Student: A phenylalanine stands out on the target's first helix, the only one in the binding site. The target is a DUF1440 domain-containing protein from Nonomuraea, possibly just one domain of it.

Target sequence: MMDHIFRGALAGAKATTAMSGVMLAGDKLGLMRDQPPKRIVRALLPGHPRAPKQGEKPLAVLMHYAFGAGAGALLALVTRGRGVSWPVGAAYGLAIWLASYEGWVPAVAAMPPVHRDQPGRPLVMAAGHVVFGSVLAGSLRKNA

Starting binder, 68 residues: DEELKERLELLKELKADLEPFRKAFERAGDEGWDEDDWMWSQAYGGVTMLEKIVEKMIKILEKEIKAQ

The two are predicted to dock like this:
């Protein structure tokens, strides 16, 4: 339903903003180098997967938010707008993290899979996805 | 339209909820964090882009509701 898509997309965009805060903190604490949205954009655009690409900064922002809004819309659709508990939301975020960083992200040569990656990056991204899922759940429950 | 009014309310709520994040990201830049840092520019650029989009959507919906 269109209302679920709109509501879920806005909740996902807010959750993406919160996740960016976790990523920023992890970066500044020295826990993460080479942020995943940058690596993904470089891998998906034509040319060498690690080479800098023209327009990569704005595209990385757009892709990050499009993915988060899409994930939020999907959850709202699947739950028919009824919301989810905070632990279920966190689990949804962790499921996305695992499927992405052990699955399609390494498959496009953007980064190594979680078990072969630098020690801090998987942790920061897992925490970010937990925050994403929790904020998403909180936003979807807050309605009426 | 009832749907348009609900969407407007959701957008206004999102706009309000984004403000604390934007202020926190601004403070991170002001406290001597490297403003050329790719991650900081993505976080701050991302939230400000979203705020601009939400603001435009609010104005569009307000005009549509008034035109009824």
């Amino acid at each position: 339903m269109m209302d679920h898509i709109f509501r879920g997309a806005l909740a996902g965009a807010k959750a993406t903003t919160a996740m960016s805060g976790v990523m920023l903190a992890g970066d500044k604490l020295g826990l993460m180098r080479d942020q995943p949205p940058k690596r993904i954009v470089r891998a998906l655009l034509p040319g060498h997967p690690r080479a800098p690409k023209q327009g990569e900064k704005p595209l990385a922002v757009l892709m990050h938010y499009a993915f988060g809004a899409g994930a939020g819309a999907l959850l709202a659709l699947v739950t028919r707008g009824r919301g989810v508990s905070w632990p279920v939301g966190a689990a949804y975020g962790l499921a996305i993290w695992l499927a992405s960083y052990e699955g399609w992200v390494p498959a496009v040569a953007a980064m190594p899979p979680v078990h072969r990656d630098q020690p801090g990056r998987p942790l920061v991204m897992a925490a970010g996805h937990v925050v994403f899922g929790s904020v998403l759940a909180g936003s979807l429950r807050k309605n009426a | 339209d009832e749907e348009l009014k609900e969407r407007l309310e959701l957008l206004k709520e999102l706009k309000a909820d984004l403000e604390p994040f934007r202020k926190a990201f601004e403070r991170a830049g002001d406290e001597g964090w490297d403003e050329d840092d790719w991650m900081w520019s993505q976080a701050y650029g991302g939230v400000t882009m979203l705020e601009k989009i939400v603001e435009k959507m609010i104005k569009i919906l307000e005009k549509e509701i008034k035109a009824q």

How does this minibinder meet the site?

Tutor: Its first helix lies along that phenylalanine, Phe6, and continues past the target's Leu10, Lys14 and Thr17. A loop passes the target's Leu24, and the second helix reaches the target's Lys57, Val61 and Tyr65. Nothing here is measured: the structures and all effects on binding are a model's predictions. Each variant mutates the reference, the best binder so far, and replaces it only by doing better.

Student: Could W40Y cost the binder some of its grip?

Tutor: No, the predicted grip stays about as before. Trp40, on the binder's second helix, rests against the target's Leu24, and tyrosine does likewise. The smaller ring seems sufficient, although the binder's Met49 loses touch with the target's Leu62.

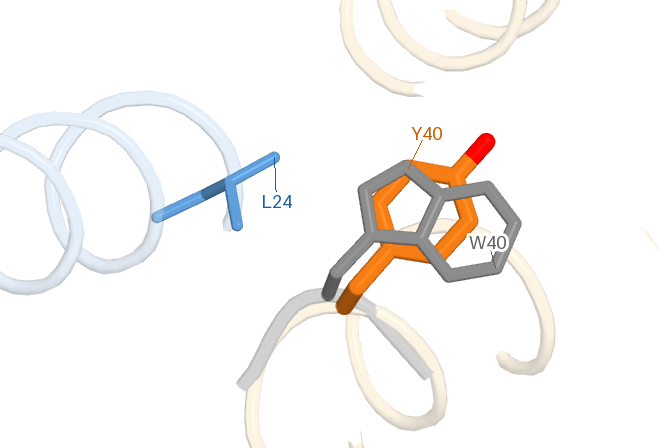
W40Y beside the target's Leu24, with the old side chain gray, the new one orange and target residues blue. The close-ups each come from a single predicted structure, whose polar contacts are dashed; a bond that most other predictions lack is treated as absent in the text.

Student: Would you tag the W33Q variant better, worse or a tie?

Tutor: A predicted tie. The binder's loop residue Trp33 covers the target's Leu24 and Lys28, while glutamine finds no lasting partner. A new salt bridge from the binder's Arg7 to the target's Asp3 may compensate, or the ring may simply contribute little.

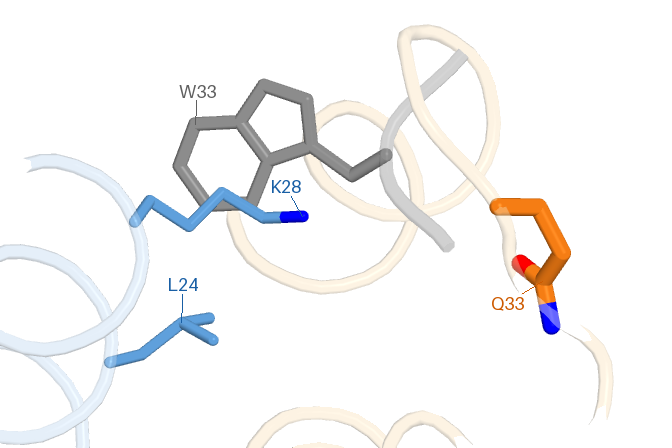
W33Q with the target's Leu24 and Lys28.

Student: What happens to binding if we go with Q42E?

Tutor: It is computed to be roughly unchanged. Gln42, on the binder's second helix, leans against the target's Lys57 and hydrogen-bonds to its backbone. Glutamate lacks the amide donor and touches the target's Val61 instead, so that bond appears dispensable.

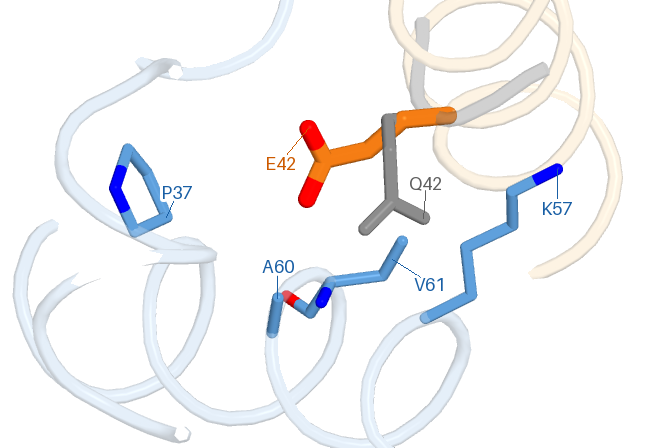
Q42E among the target's Pro37, Lys57, Ala60 and Val61.

Student: Could L11A loosen the binder's hold?

Tutor: No, the modelled hold is much the same. Leu11, on the binder's first helix, meets the target's Phe6 and Leu10, whereas alanine only grazes Leu10. The binder's Met57 picks up contact with that leucine, perhaps making up for the lost bulk.

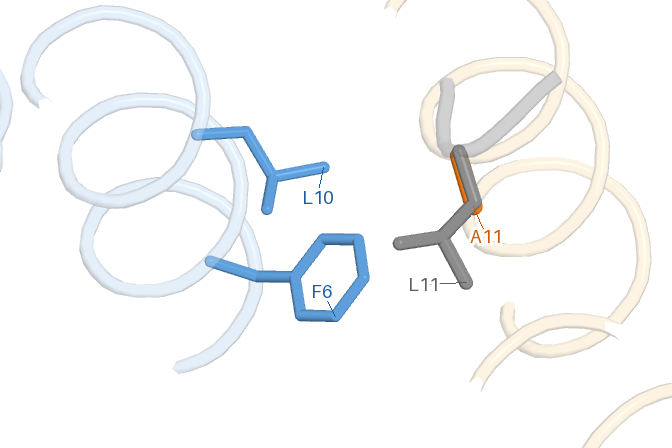
L11A facing the target's Phe6 and Leu10.

Student: Better, worse or tie for W38F?

Tutor: A tie, by prediction. Trp38, early in the binder's second helix, lies against the target's Gln35, Lys38, Lys57 and Ala60. Phenylalanine keeps all but Ala60, presumably because a smaller ring can still lie along the lysines' hydrocarbon stems.

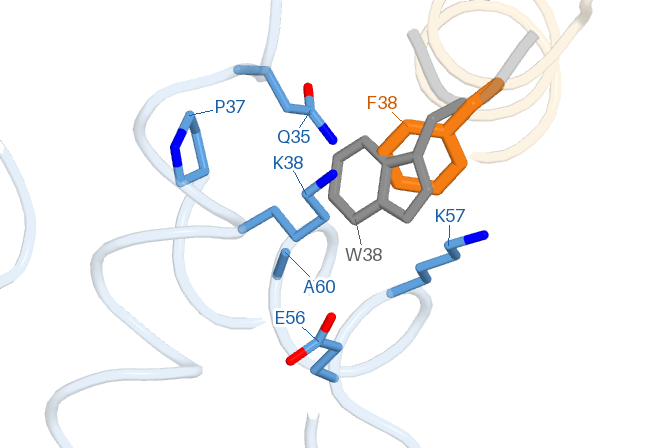
W38F near the target's Gln35, Lys38, Lys57 and Ala60.

Student: What does R7L do to binding?

Tutor: Predicted binding gets weaker. Arginine and leucine both touch the target's Phe6 from the first helix, but the binder's Leu10 now loses that ring. The mutation also removes a positive charge near the target's Asp3, which the binder's acidic Glu3 and Glu6 already approach, and that may contribute.

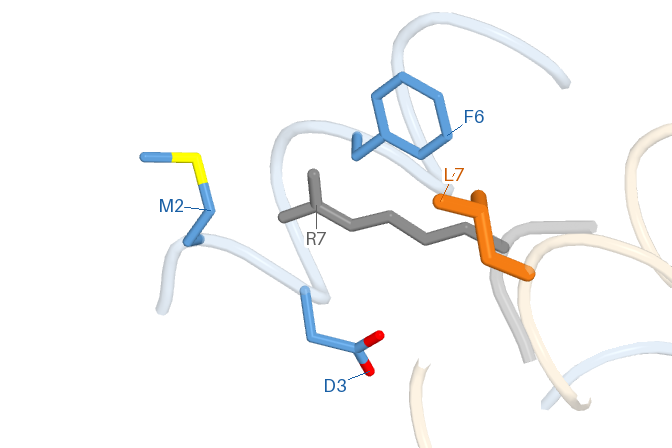
R7L beside the target's Met2, Asp3 and Phe6.

Student: Could M39E cost some grip?

Tutor: No, the expected grip holds about level. Met39, on the binder's second helix, contacts the target's Met23, Leu24, Asp27 and Gln35. Glutamate keeps only Asp27 and Gln35, and shares the aspartate's charge. Elsewhere, a salt bridge forms between the binder's Asp37 and the target's Lys57, while that between the binder's Glu13 and the target's Lys142 goes. Methionine's greasy contacts seem to be worth little overall.

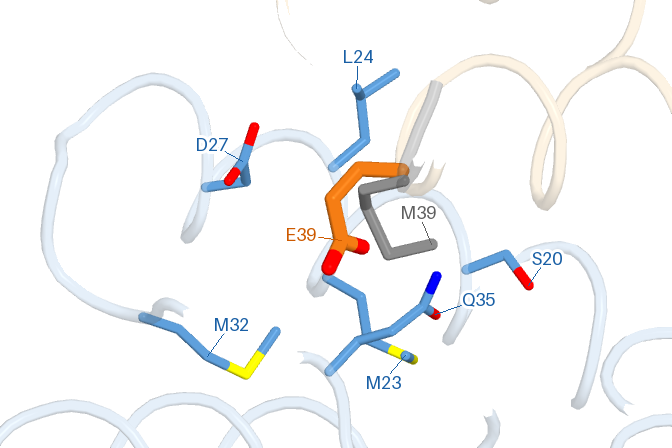
M39E with the target's Met23, Leu24, Asp27 and Gln35.

Student: Which tag goes on Q42M: better, worse or tie?

Tutor: Better, in the prediction, so it becomes the reference. Methionine gives up glutamine's bond to the target's Lys57 backbone and settles among the target's Pro37, Ala60, Val61 and His64. That largely nonpolar pocket plausibly suits a flexible hydrophobic chain more than glutamine or glutamate. The binder's Trp38 also gains a hydrogen bond to the target's Glu56.

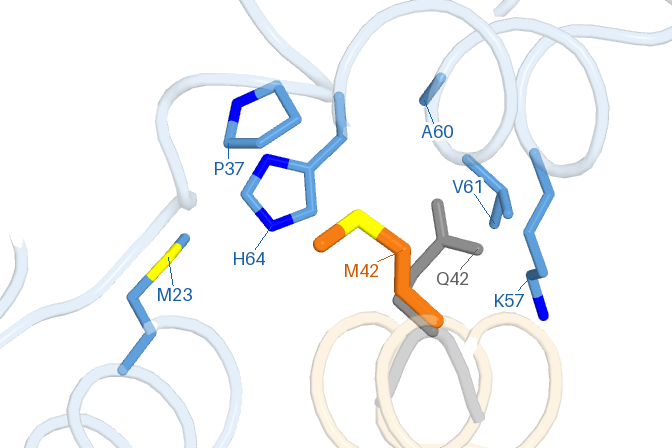
Q42M among the target's Pro37, Lys57, Ala60, Val61 and His64.

Student: And what happens with D17L?

Tutor: Predicted binding gets far weaker. Asp17, on the binder's first helix, lies against the target's Lys14 and forms a salt bridge with it. Leucine cannot answer that charge, which suggests the pairing anchors the helix. The variant has no reliably modelled placement, so its contacts are unknown.

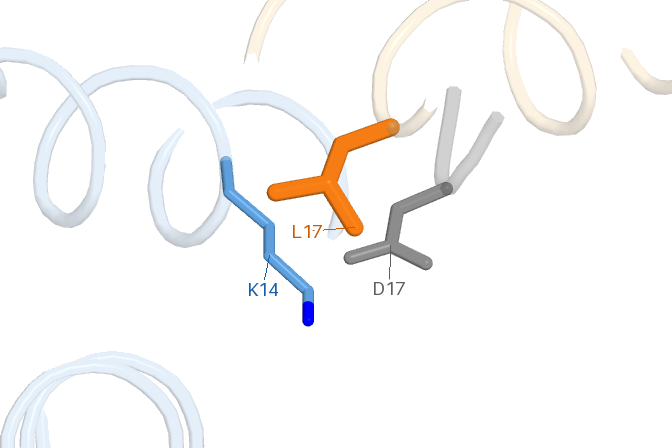
D17L and the target's Lys14.

Student: Could W38Y weaken the hold?

Tutor: No, the computed hold is about the same. In this reference, the binder's Trp38 touches the target's Lys38, Glu56, Lys57 and Ala60. Tyrosine keeps those neighbors and also offers a hydrogen bond, which goes to the backbone of Glu56.

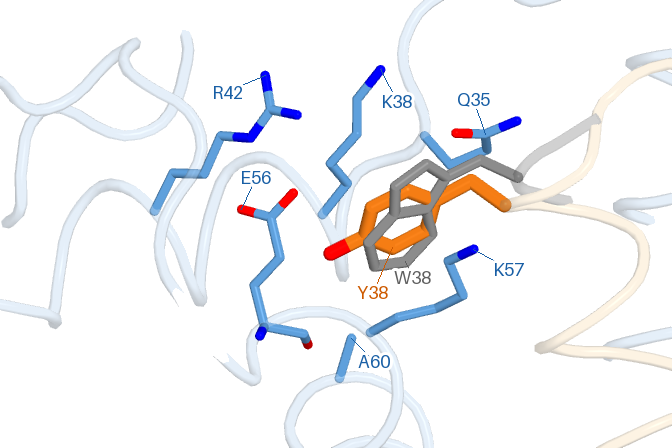
W38Y near the target's Lys38, Glu56, Lys57 and Ala60.

Student: How would you tag D37E?

Tutor: As a predicted tie. Asp37, at the start of the binder's second helix, sits near the like-charged Asp27 of the target. Glutamate has no persistent contact, and the binder's Asp36 gains a hydrogen bond to the target's Gln35. Easing that repulsion seems to buy little.

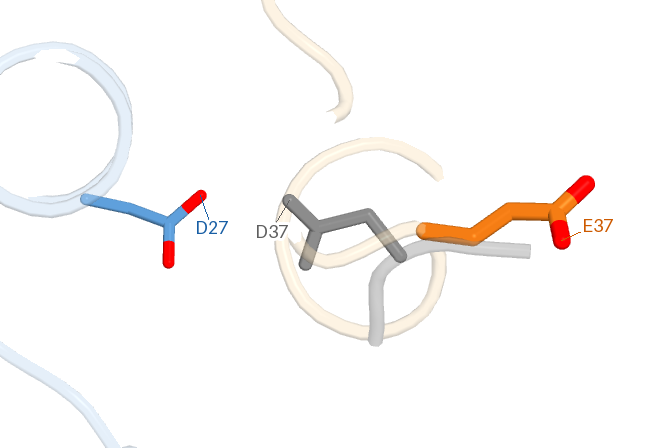
D37E and the target's Asp27.

Student: What happens to binding with W38D?

Tutor: Very little, the model says. The binder loses the ring and its bond to the target's Glu56, but aspartate forms salt bridges with the target's Lys38 and Lys57. The binder's Met42 also trades the target's Pro37 and His64 for Gln35. These lysines apparently accept either a ring along their stems or an acid at their tips.

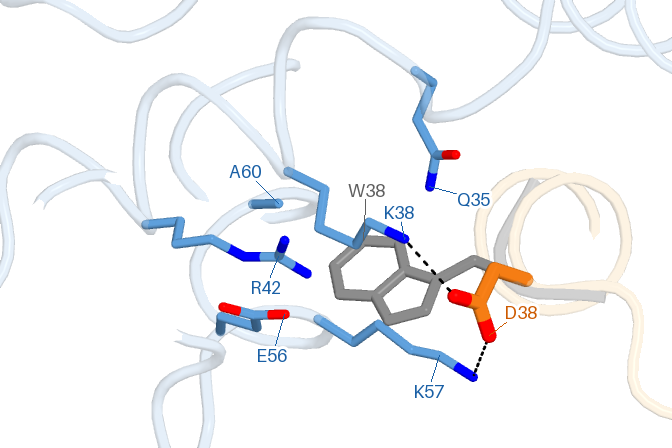
W38D with the target's Lys38, Glu56 and Lys57.

Student: Could G46Y cost the binder any grip?

Tutor: Yes, the predicted grip loosens sharply. Gly46, in the binder's second helix, just brushes the target's Val61 and Tyr65. Having no side chain probably lets the helix lie close, leaving no room for a ring. That is inference, since the model cannot place this variant with confidence.

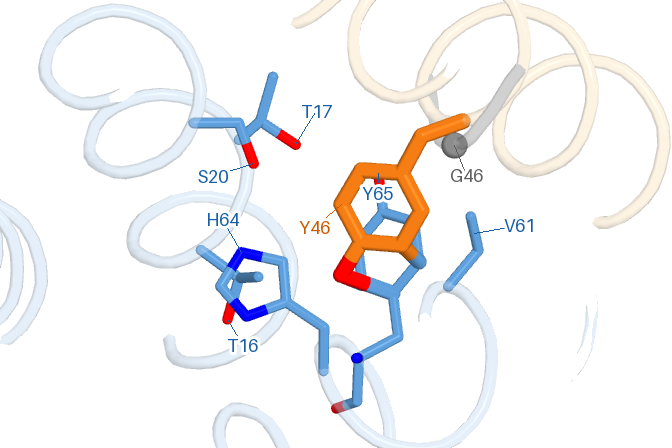
G46Y amid the target's Thr17, Ser20, Val61, His64 and Tyr65.

Student: Is R7K better, worse or a tie?

Tutor: A computed tie. Lysine rests against the target's Phe6 just as the binder's arginine does. Since leucine touches the ring too and fares worse, a long, positively charged side chain seems to be what this position favors.

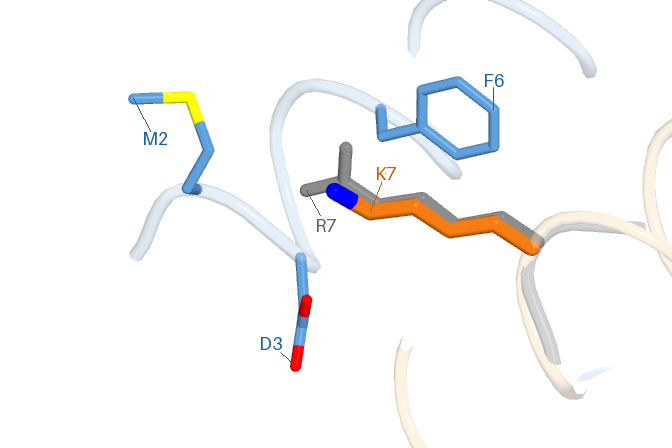
R7K beside the target's Met2, Asp3 and Phe6.

Student: Where does L11F leave binding?

Tutor: Weaker, by prediction. Phenylalanine meets the target's Phe6 and Leu10 as leucine does, but the binder's Met57 loses Phe6. Farther off, the binder's Trp33 loses the target's Ala25, and its Trp38 the bond to the target's Glu56. With alanine tolerated here, the likely trouble is excess bulk.

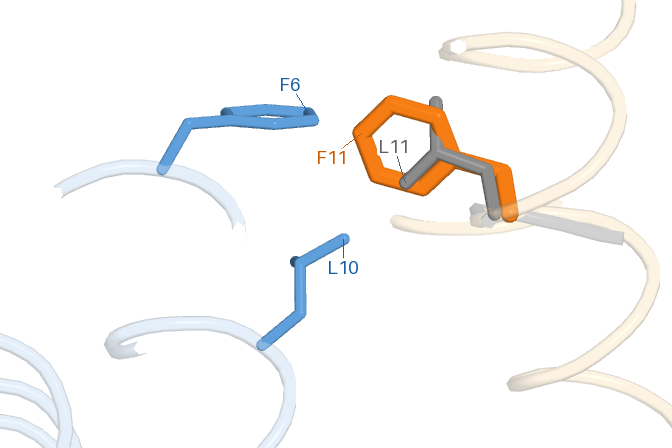
L11F facing the target's Phe6 and Leu10.

Student: Could G46F slacken the grip?

Tutor: Yes, the expected loss is large, and again no trustworthy binding arrangement emerges. Phenylalanine lacks tyrosine's hydroxyl yet also fares badly, which points to the ring's size where the binder's glycine skims the target's Val61 and Tyr65.

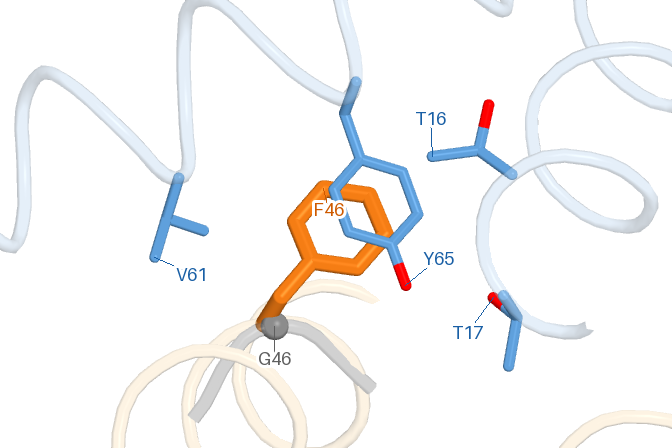
G46F laid onto the earlier design's pose, with the target's Thr16, Thr17, Val61 and Tyr65.

Student: What tag does E13W get?

Tutor: A tie, as modelled. Glu13, on the binder's first helix, forms a salt bridge with the target's Lys142. Tryptophan instead spreads over the target's Leu10, Lys14, Ser139 and Asn143, while the binder's Trp38 loses its bond to the target's Glu56. The added surface seems only to offset the losses.

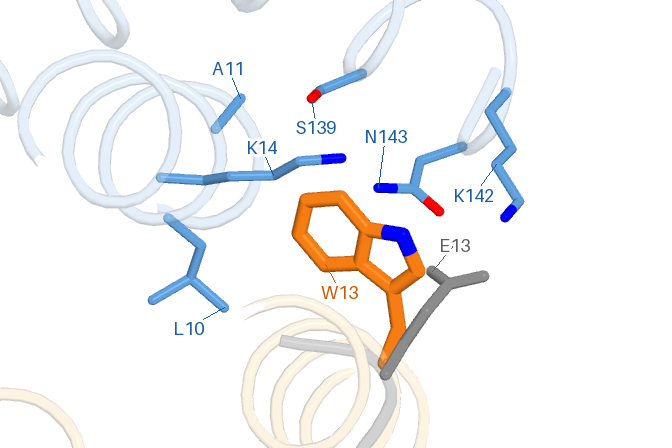
E13W among the target's Leu10, Lys14, Ser139, Lys142 and Asn143.

Student: What happens if we go with F21S?

Tutor: Binding is predicted to weaken. Phe21, on the binder's first helix, covers the target's Thr17 and Ala18, while serine scarcely reaches the threonine. Such small target residues probably need a large partner to fill the space above them. The hydrogen bond from the binder's Trp38 to the target's Glu56 also goes.

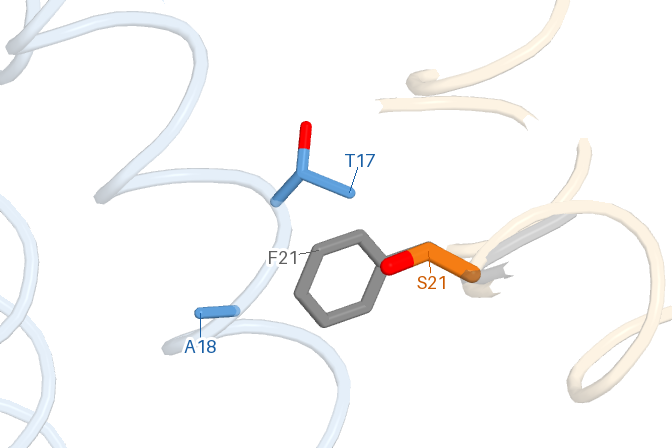
F21S over the target's Thr17 and Ala18.

Student: Could M39A cost the binder some of its hold?

Tutor: No, the predicted hold tightens, and this becomes the reference. Alanine keeps the target's Asp27 and Gln35 but gives up Met23 and Leu24. The binder's Ala43 now meets the target's Ser20, and the backbone of the binder's Met42 hydrogen-bonds to that serine, though Trp38 loses its bond to the target's Glu56. A small side chain may let the helix settle closer, as the longer methionine and glutamate seemingly do not.

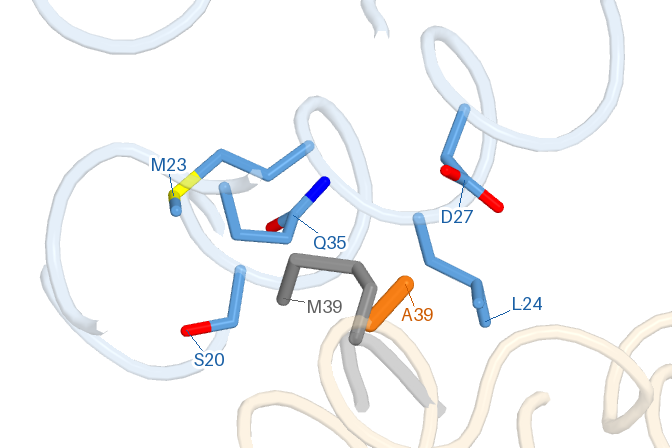
M39A near the target's Ser20, Met23, Leu24, Asp27 and Gln35.

Student: Which design comes out best overall?

Tutor: The one carrying Q42M/M39A. It is predicted to bind better than the start, and its interface is modelled with confidence.

Final sequence: DEELKERLELLKELKADLEPFRKAFERAGDEGWDEDDWAWSMAYGGVTMLEKIVEKMIKILEKEIKAQ

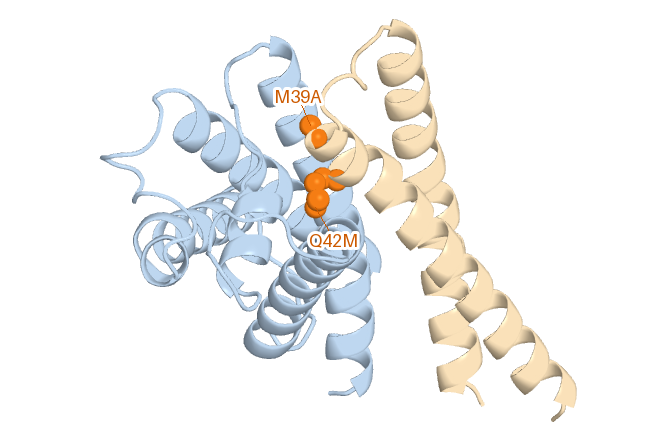
The final complex, with the target pale blue, the binder pale orange and the side chains that differ from the start as orange spheres.

Student: So what does this target want from a binder?

Tutor: On the binder's first helix, the predictions favor aspartate at 17 to pair with the target's Lys14, a large ring at 21 over the target's Thr17 and Ala18, and arginine or lysine at 7 beside the target's Phe6. On the second, they favor methionine at 42 in the pocket around the target's Val61, alanine at 39, and glycine at 46. Binder positions 13, 33, 37, 38 and 40 tolerate the substitutions tried, without predicted gain. The changes to avoid, by these predictions, are leucine at 7, phenylalanine at 11, serine at 21 and, above all, a ring at 46 or leucine in place of the acid at 17.